Substitutions in a nanobody against a peptidase M15C domain

The target was a peptidase M15C domain-containing protein from Bacillaceae.

Target sequence: MAIKLQTLLNSADECMGSGMNPIVKETMLEVVKLAYEEGIMVRITLGHRSFSQQAQLYGHGRTDKSKPIVTYAKPGQSLYNYGLAVDFVIVGDDGRRAMWTDDKKWTRVAVIAKSLGFVWGGDFSLFKDIPHLEMTGGLSIRNLQQGWRPRLISRIRDQKEDGQ

Starting nanobody, numbered sequentially along the chain: QVQLQQSGGGLVQAGGSLRLSCAASGRLSGLPVAGWFRQAPGKEREFVGGILLRTGSITYADSVRGRFTISRDDAKATVYLQMNSLKPEDTAVYYCATLEGEPSPHLTEEDLIWGQGTQVTVSS

Backbone model:
């Protein structure tokens, strides 16, 4: 039984959270919709992680010694802290099982996402990050830590005007 | 800063197998990636394969796909490179590497944390 589009969209919106950059969130929801129309089921597995959430995770194995170390990134050292990155996964028809080996579907979702302004981690030269999508406006982590924020523009209308 | 300690390697005949180990000083669970590079004499260092530790996704260079396998042991904070069907052209110093920050499109080798290197020699 195939998962419904609205279920995927609601789950993606919830996972990304209210701290996402609004252009990044709306664009990723459009990616989920466009992939679904091609028979590709996409879930979001990581969205916005607040500075306080990152600080709590960073404290594991340091200030909270009852828990193991789970990250080496301090607050502000992650694009996810700024709502400028998401992780996605291709899932089967029921919306539950990850399909890590379907390279064609992964590449197709990446093509859709890039057409809407995302940079895909599968295109990285040293360490590839296949689930990763980001939209930084050319800003580095250092730029963001200094208080700079990107001026992102929705490309959803551009895609539709160009014949999709 | 996390430290990487390599072990394994050595001399093996063509067609043989070796297993390289890369032990982290802390837990793997906090690192975003781990991977293997190699440098043959007179050549530039090249990517061999890598694992995205948060998802388990693995990428291999075309030259080793189907022959090399990356795995992990979280209890030992160790990433492995199983090398099968070795060829003389696999002869190189093998390095493991990681990153304490997230991967990005503009990383350079200076951004990575490197193991000390392990010689692999494949005789014909």
């Amino acid at each position: 039984m195939a998962i419904k589009l609205q279920t995927l969209l609601n789950s993606a919106d919830e996972c990304m959270g209210s701290g996402m950059n609004p252009i990044v969130k709306e664009t990723m929801l459009e990616v989920v919709k466009l992939a679904y129309e091609e028979g590709i089921m996409v879930r979001i597995t990581l969205g916005h992680r607040s500075f306080s959430q990152q600080a709590q995770l960073y404290g594991h194995g340091r200030t909270d010694k009852s828990k193991p170390i789970v990250t080496y990134a301090k607050p502000g050292q992650s694009l996810y802290n700024y709502g400028l990155a998401v992780d996605f996964v291709i899932v089967g028809d029921d919306g539950r099982r990850a399909m890590w080996t379907d390279d064609k579907k992964w590449t197709r979702v990446a093509v859709i996402a890039k057409s809407l302004g995302f940079v895909w981690g599968g295109d990285f030269s040293l360490f590839k990050d296949i689930p990763h999508l980001e939209m930084t406006g050319g800003l580095s982590i250092r730029n963001l830590q200094q208080g700079w924020r990107p001026r992102l523009i929705s490309r959803i209308r551009d895609q539709k005007e160009d014949g999709q | 800063q996390v430290q990487l300690q390599q072990s394994g390697g050595g001399l093996v005949q063509a067609g043989g197998s070796l297993r390289l180990s890369c032990a982290a000083s802390g837990r793997l669970s906090g690192l975003p990636v781990a991977g293997w590079f190699r440098q043959a004499p007179g050549k530039e260092r090249e990517f061999v394969g890598g694992i995205l530790l948060r998802t388990g996704s693995i990428t291999y260079a075309d030259s080793v796909r189907g022959r090399f396998t990356i795995s992990r042991d979280d209890a030992k904070a160790t990433v492995y490179l199983q090398m099968n069907s070795l060829k003389p052209e696999d002869t190189a110093v093998y390095y493991c590497a990681t990153l304490e920050g997230e991967p990005s499109p503009h990383l350079t080798e200076e951004d990575l944390i490197w193991g000390q290197g392990t010689q692999v020699t494949v005789s014909s």

All structures and binding effects here were model predictions, and experiments might show otherwise.

Design 1. With Gly35Ala and Ser57Ala present, the nanobody's hold on the target was predicted to loosen. In CDR1, Ala35 rested against target Phe127, which glycine had only grazed, and binder Leu99 joined it there. Position 57 in CDR2 made no lasting contact in either form. The added packing did not explain the loss.

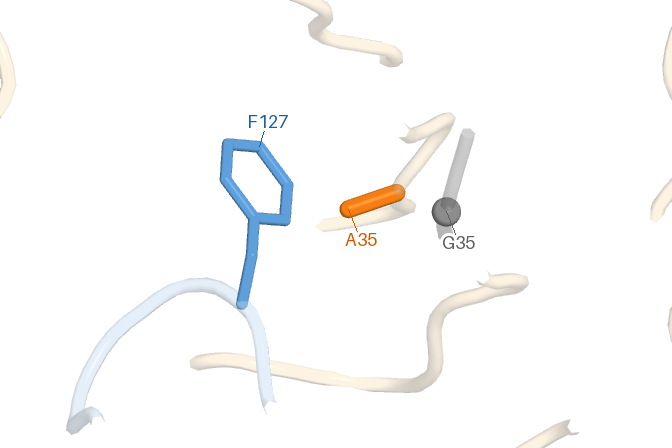
Gly35Ala beside target Phe127, with the old side chain gray, the new one orange and the target's residues blue. Throughout, dashed lines are the polar contacts of just the one model drawn; only those that persist from model to model count as bonds in the text.

Design 2. The Glu102Asp variant's affinity was estimated to be close to that of the parent, still the starting nanobody. The CDR3 glutamate had lain against target Ser78 and Tyr80, hydrogen-bonding to Ser78 and the Leu79 backbone. The shorter aspartate kept only the Ser78 bond, although a new backbone bond from binder Gly30 to target Val70 may have compensated. The substitution was not retained.

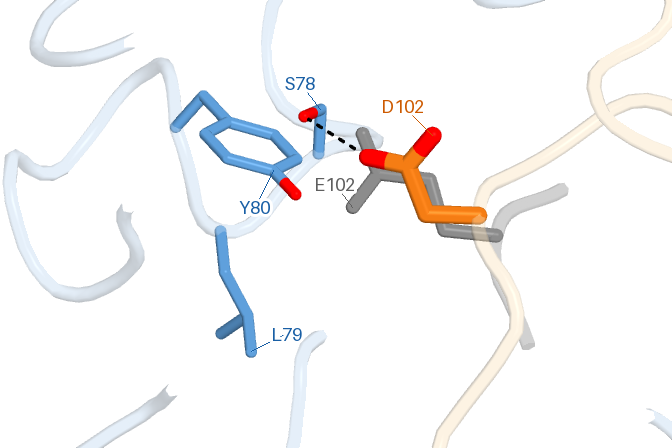
Glu102Asp with target Ser78, Leu79 and Tyr80.

Design 3. Together, Pro103Thr and Glu110Asp in CDR3 raised the predicted affinity. Thr103 preserved proline's contact with target Phe124 and also met Asp129, donating a hydrogen bond that proline could not. Binder Val2 gained contact with target Tyr72, while position 110 had no stable partner before or after. Thr103 was the likelier contributor, but was not tested alone. This design became the parent.

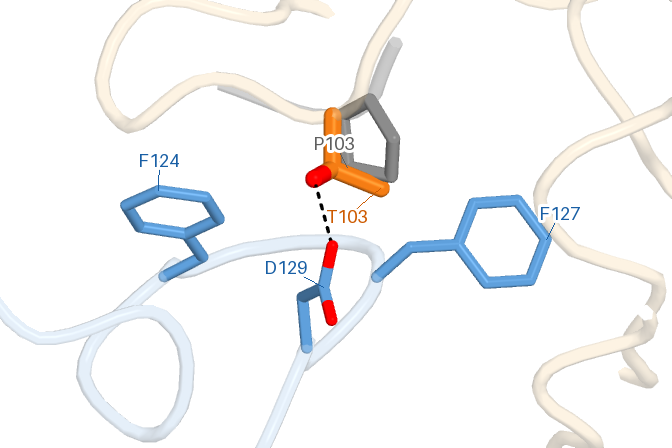
Pro103Thr with target Phe124, Phe127 and Asp129.

Design 4. The Gly30Val variant was expected to bind less strongly than the parent. In CDR1, valine pressed against target Ile69, Val70 and Tyr72, a loop that glycine had only skimmed. However, binder Val2 left Tyr72, and binder Glu102 lost its bond to target Leu79. Making room for a side chain may have shifted the nanobody.

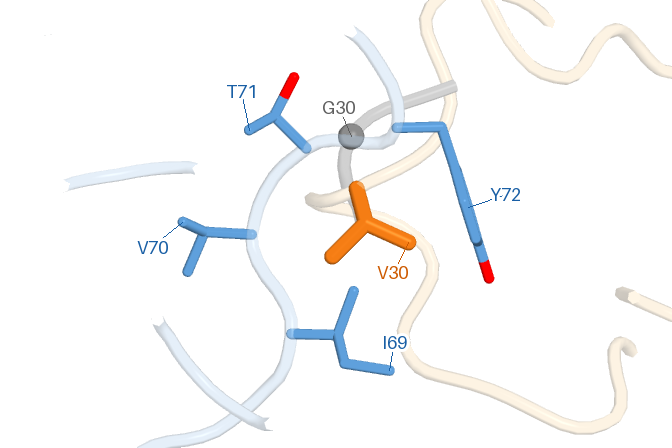
Gly30Val with target Ile69, Val70, Thr71 and Tyr72.

Design 5. With Gly26Arg and Ser29Asp in CDR1, the modelled hold loosened greatly. Arg26 formed a hydrogen bond to target Tyr72, but position 29 exchanged its bond to the target's Ile69 backbone for contact with Pro68. Binder Glu102 lost target Leu79 and Tyr80 while gaining Ala73. These losses may have outweighed the gains, though neither substitution could be singled out.

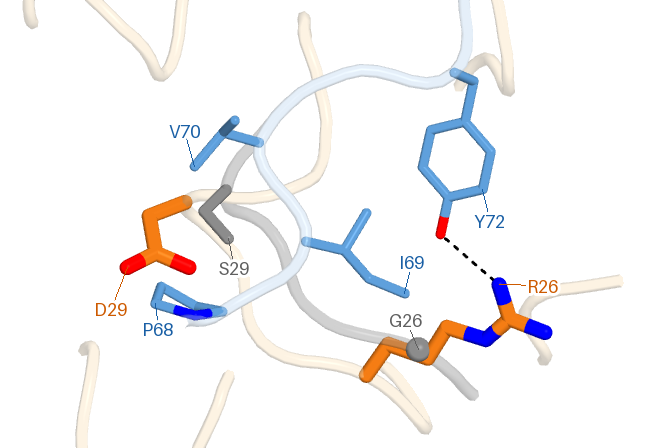
Gly26Arg and Ser29Asp with target Pro68, Ile69, Val70 and Tyr72.

Design 6. The affinity of the variant carrying Gly35Lys and Arg54His was estimated to be far below the parent's. In CDR2, Arg54 had formed salt bridges with target Asp87 and Asp129, which a shorter, mostly neutral histidine would struggle to replace. Lysine may also have crowded target Phe127. Both explanations remained conjecture, because the variant could not be placed reliably on the target.

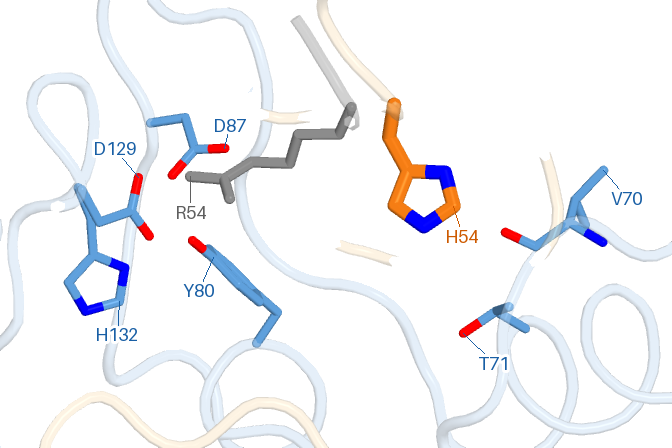
Arg54His with target residues including Tyr80, Asp87, Asp129 and His132.

Design 7. Combining Gly30Pro with Ser57Asp sharply lowered the predicted affinity. Neither original residue had made substantial contact, and the variant's binding geometry was too uncertain to interpret. Proline may have prevented a CDR1 backbone shape available to glycine, although an effect of the new charge at position 57 could not be excluded.

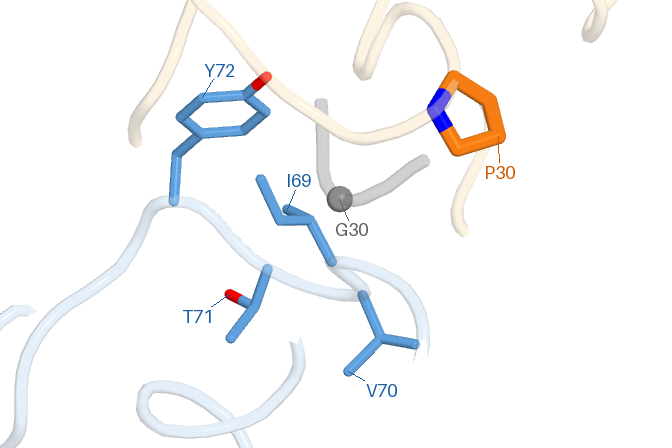
Gly30Pro, overlaid on the parent's pose, with target Ile69 through Tyr72.

Design 8. The variant with Leu52His and Pro105Ser was expected to bind more strongly. In CDR2, Leu52 had lain against target Asp129 and Pro131; histidine kept only Asp129 but hydrogen-bonded to it. In CDR3, Ser105 retained target Phe124 and bonded to Glu134 through both backbone and side chain. Binder Thr59 and His106 also gained contacts with target Lys128 and Ser140, respectively. Supplying donors to two carboxylates apparently helped offset the loss of binder Arg54's salt bridge to Asp129 and binder Glu102's hydrogen bonds. Both substitutions passed into the new parent, their separate contributions unknown.

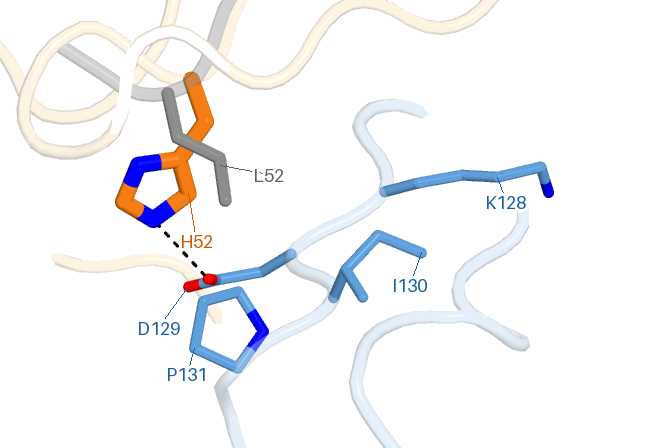
Leu52His with target Lys128, Asp129, Ile130 and Pro131.

Design 9. Once Ala34Val and Ser104Thr were introduced, the computed hold weakened. Position 34 in CDR1 still only brushed target Phe127, whereas Thr104 in CDR3 settled more closely than serine against Leu79 in a target helix. Binder Thr59 and Ala97 lost their respective contacts with target Lys128 and Phe127, suggesting that one or both branched side chains disturbed the fit.

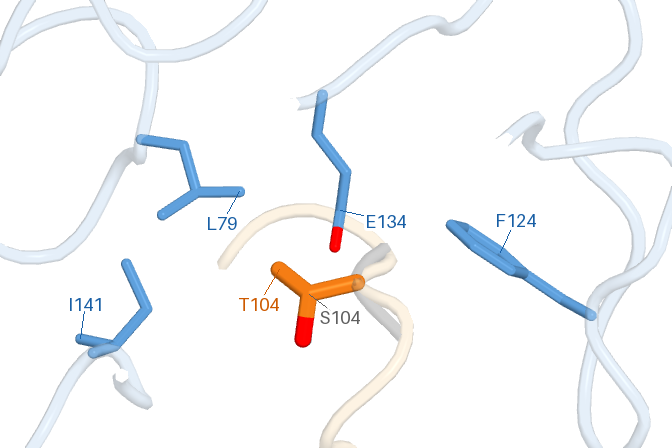
Ser104Thr with target Leu79, Phe124, Glu134 and Ile141.

Design 10. The Thr55Tyr variant's affinity was estimated to be higher than the parent's. The CDR2 threonine had touched only target Trp100. Tyrosine kept that contact, reached Pro131, and both contacted and hydrogen-bonded to Thr45 and Asp87 in the target's strands. Its ring seemed suited to covering nonpolar surface while carrying a hydroxyl to more distant polar partners. This design became the parent.

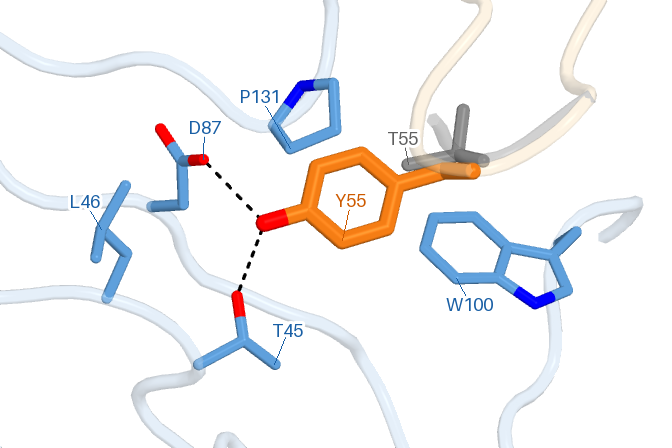
Thr55Tyr with target Thr45, Asp87, Trp100 and Pro131.

Design 11. Pairing Gly35Ala with Tyr55Glu greatly reduced the predicted affinity. Ala35 again met target Phe127. Glu55 kept the bond to target Thr45 and contact with Trp100 and Pro131, but put a negative charge beside Asp87, where tyrosine had made a hydrogen bond. Repulsion was a plausible cause, although Gly35Ala, also present in design 1, may have contributed.

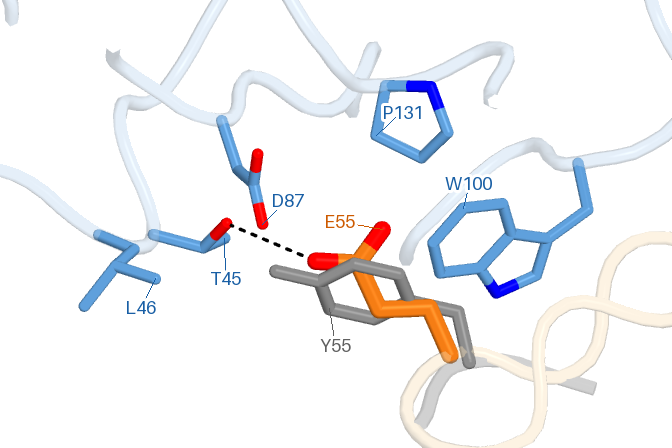
Tyr55Glu with target Thr45, Asp87, Trp100 and Pro131.

Design 12. The variant with Arg27Lys and Ser29Arg was expected to bind about as strongly as the parent. Lys27 preserved the backbone bond to target Tyr72 but gave up arginine's packing against Pro68 and Ile69. Arg29, reaching further than serine, met target Pro68 and Val70 and bonded to the Ile69 backbone. The two CDR1 changes may have cancelled out, and neither was kept.

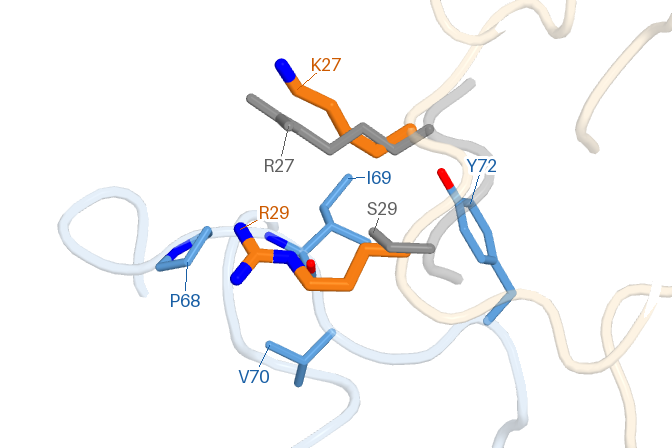
Arg27Lys and Ser29Arg with target Pro68, Ile69, Val70 and Tyr72.

Design 13. With Gly30Trp present, the hold was predicted to loosen greatly. Tryptophan lay against target Ile69 and Tyr72 and bonded to the Ile69 backbone. Meanwhile, binder Arg27 lost its contact with target Pro68 and its backbone bond to Tyr72. As with valine, filling this position appeared to disrupt interactions elsewhere.

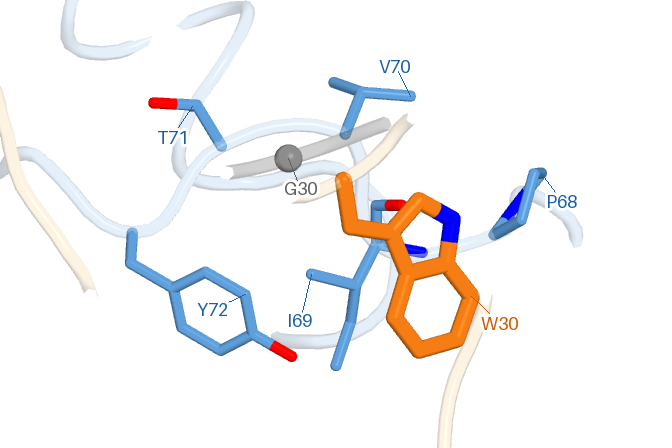
Gly30Trp with target Pro68 through Tyr72.

Design 14. The Ser29Tyr variant's estimated affinity was close to the parent's. Tyrosine rested on target Val70, which serine had scarcely reached, and binder Arg27 gained a bond to the target's Ile69 backbone. Position 29 again seemed to accept bulk without benefit, and the parent was retained.

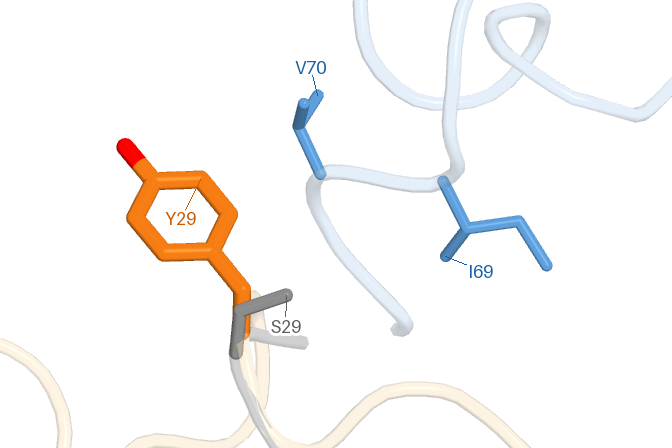
Ser29Tyr with target Ile69 and Val70.

Design 15. Together, Gly30Phe and His106Asn lowered the computed affinity steeply. Phe30 contacted target Ile69, Val70 and Tyr72, while binder Arg27 suffered the same losses as with tryptophan. In CDR3, His106 had lain along target Gly138 to Ser140 and bonded to the Gly138 backbone; asparagine hardly touched that loop. Binder Thr103 also left target Phe124. Either substitution could have contributed.

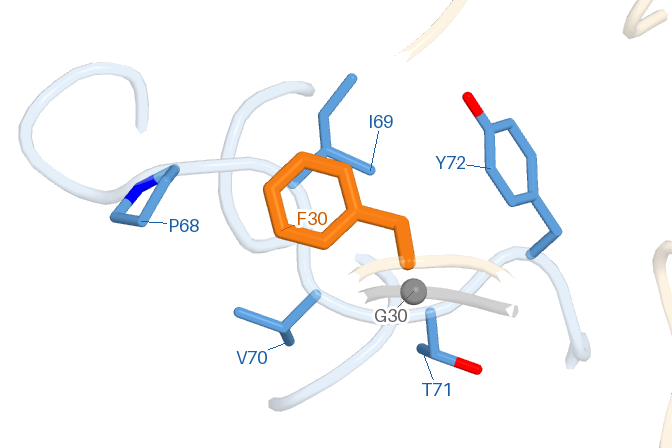
Gly30Phe with target Pro68 through Tyr72.

The best overall was design 10, carrying Leu52His, Thr55Tyr, Pro103Thr, Pro105Ser and Glu110Asp. Its interface was modelled with confidence, and its predicted binding far exceeded that of the starting nanobody.

Final sequence: QVQLQQSGGGLVQAGGSLRLSCAASGRLSGLPVAGWFRQAPGKEREFVGGIHLRYGSITYADSVRGRFTISRDDAKATVYLQMNSLKPEDTAVYYCATLEGETSSHLTEDDLIWGQGTQVTVSS

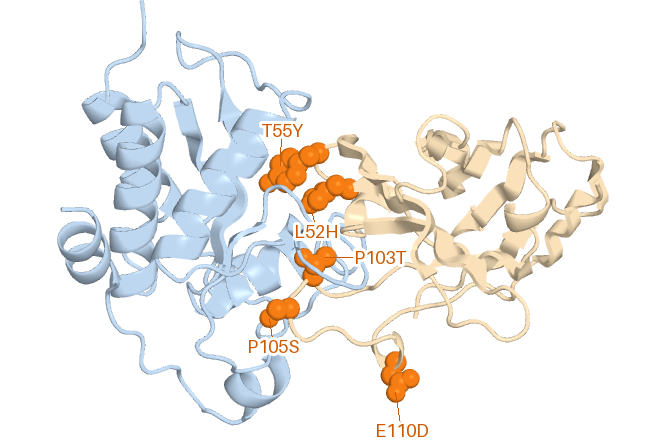
The final complex, with the target pale blue, the nanobody pale orange and side chains differing from the start as orange spheres.

The predictions favored a binder that offered hydrogen-bond donors to the target's acidic residues: His52 and Thr103 to Asp129, Ser105 to Glu134, and Tyr55 to Asp87, which also formed a salt bridge with binder Arg54. Only the aromatic Tyr55 was shown to help as a lone substitution. Around these bonds, the binder's nonpolar Val33, Phe37, Ala97 and Leu112 gathered on target Phe127, its Val2, Arg27, Leu31 and Glu100 engaged target Tyr72, and its His106 held the target's Gly138 loop.

The predictions also favored keeping glycine at binder position 30, whereas position 29 tolerated large side chains and position 102 a shorter acid. Paired substitutions argued, less conclusively, against enlarging Gly35, replacing Arg54 or His106, or placing an acid at position 55. Extra contact was generally unhelpful when it came from bulk that dislodged existing interactions.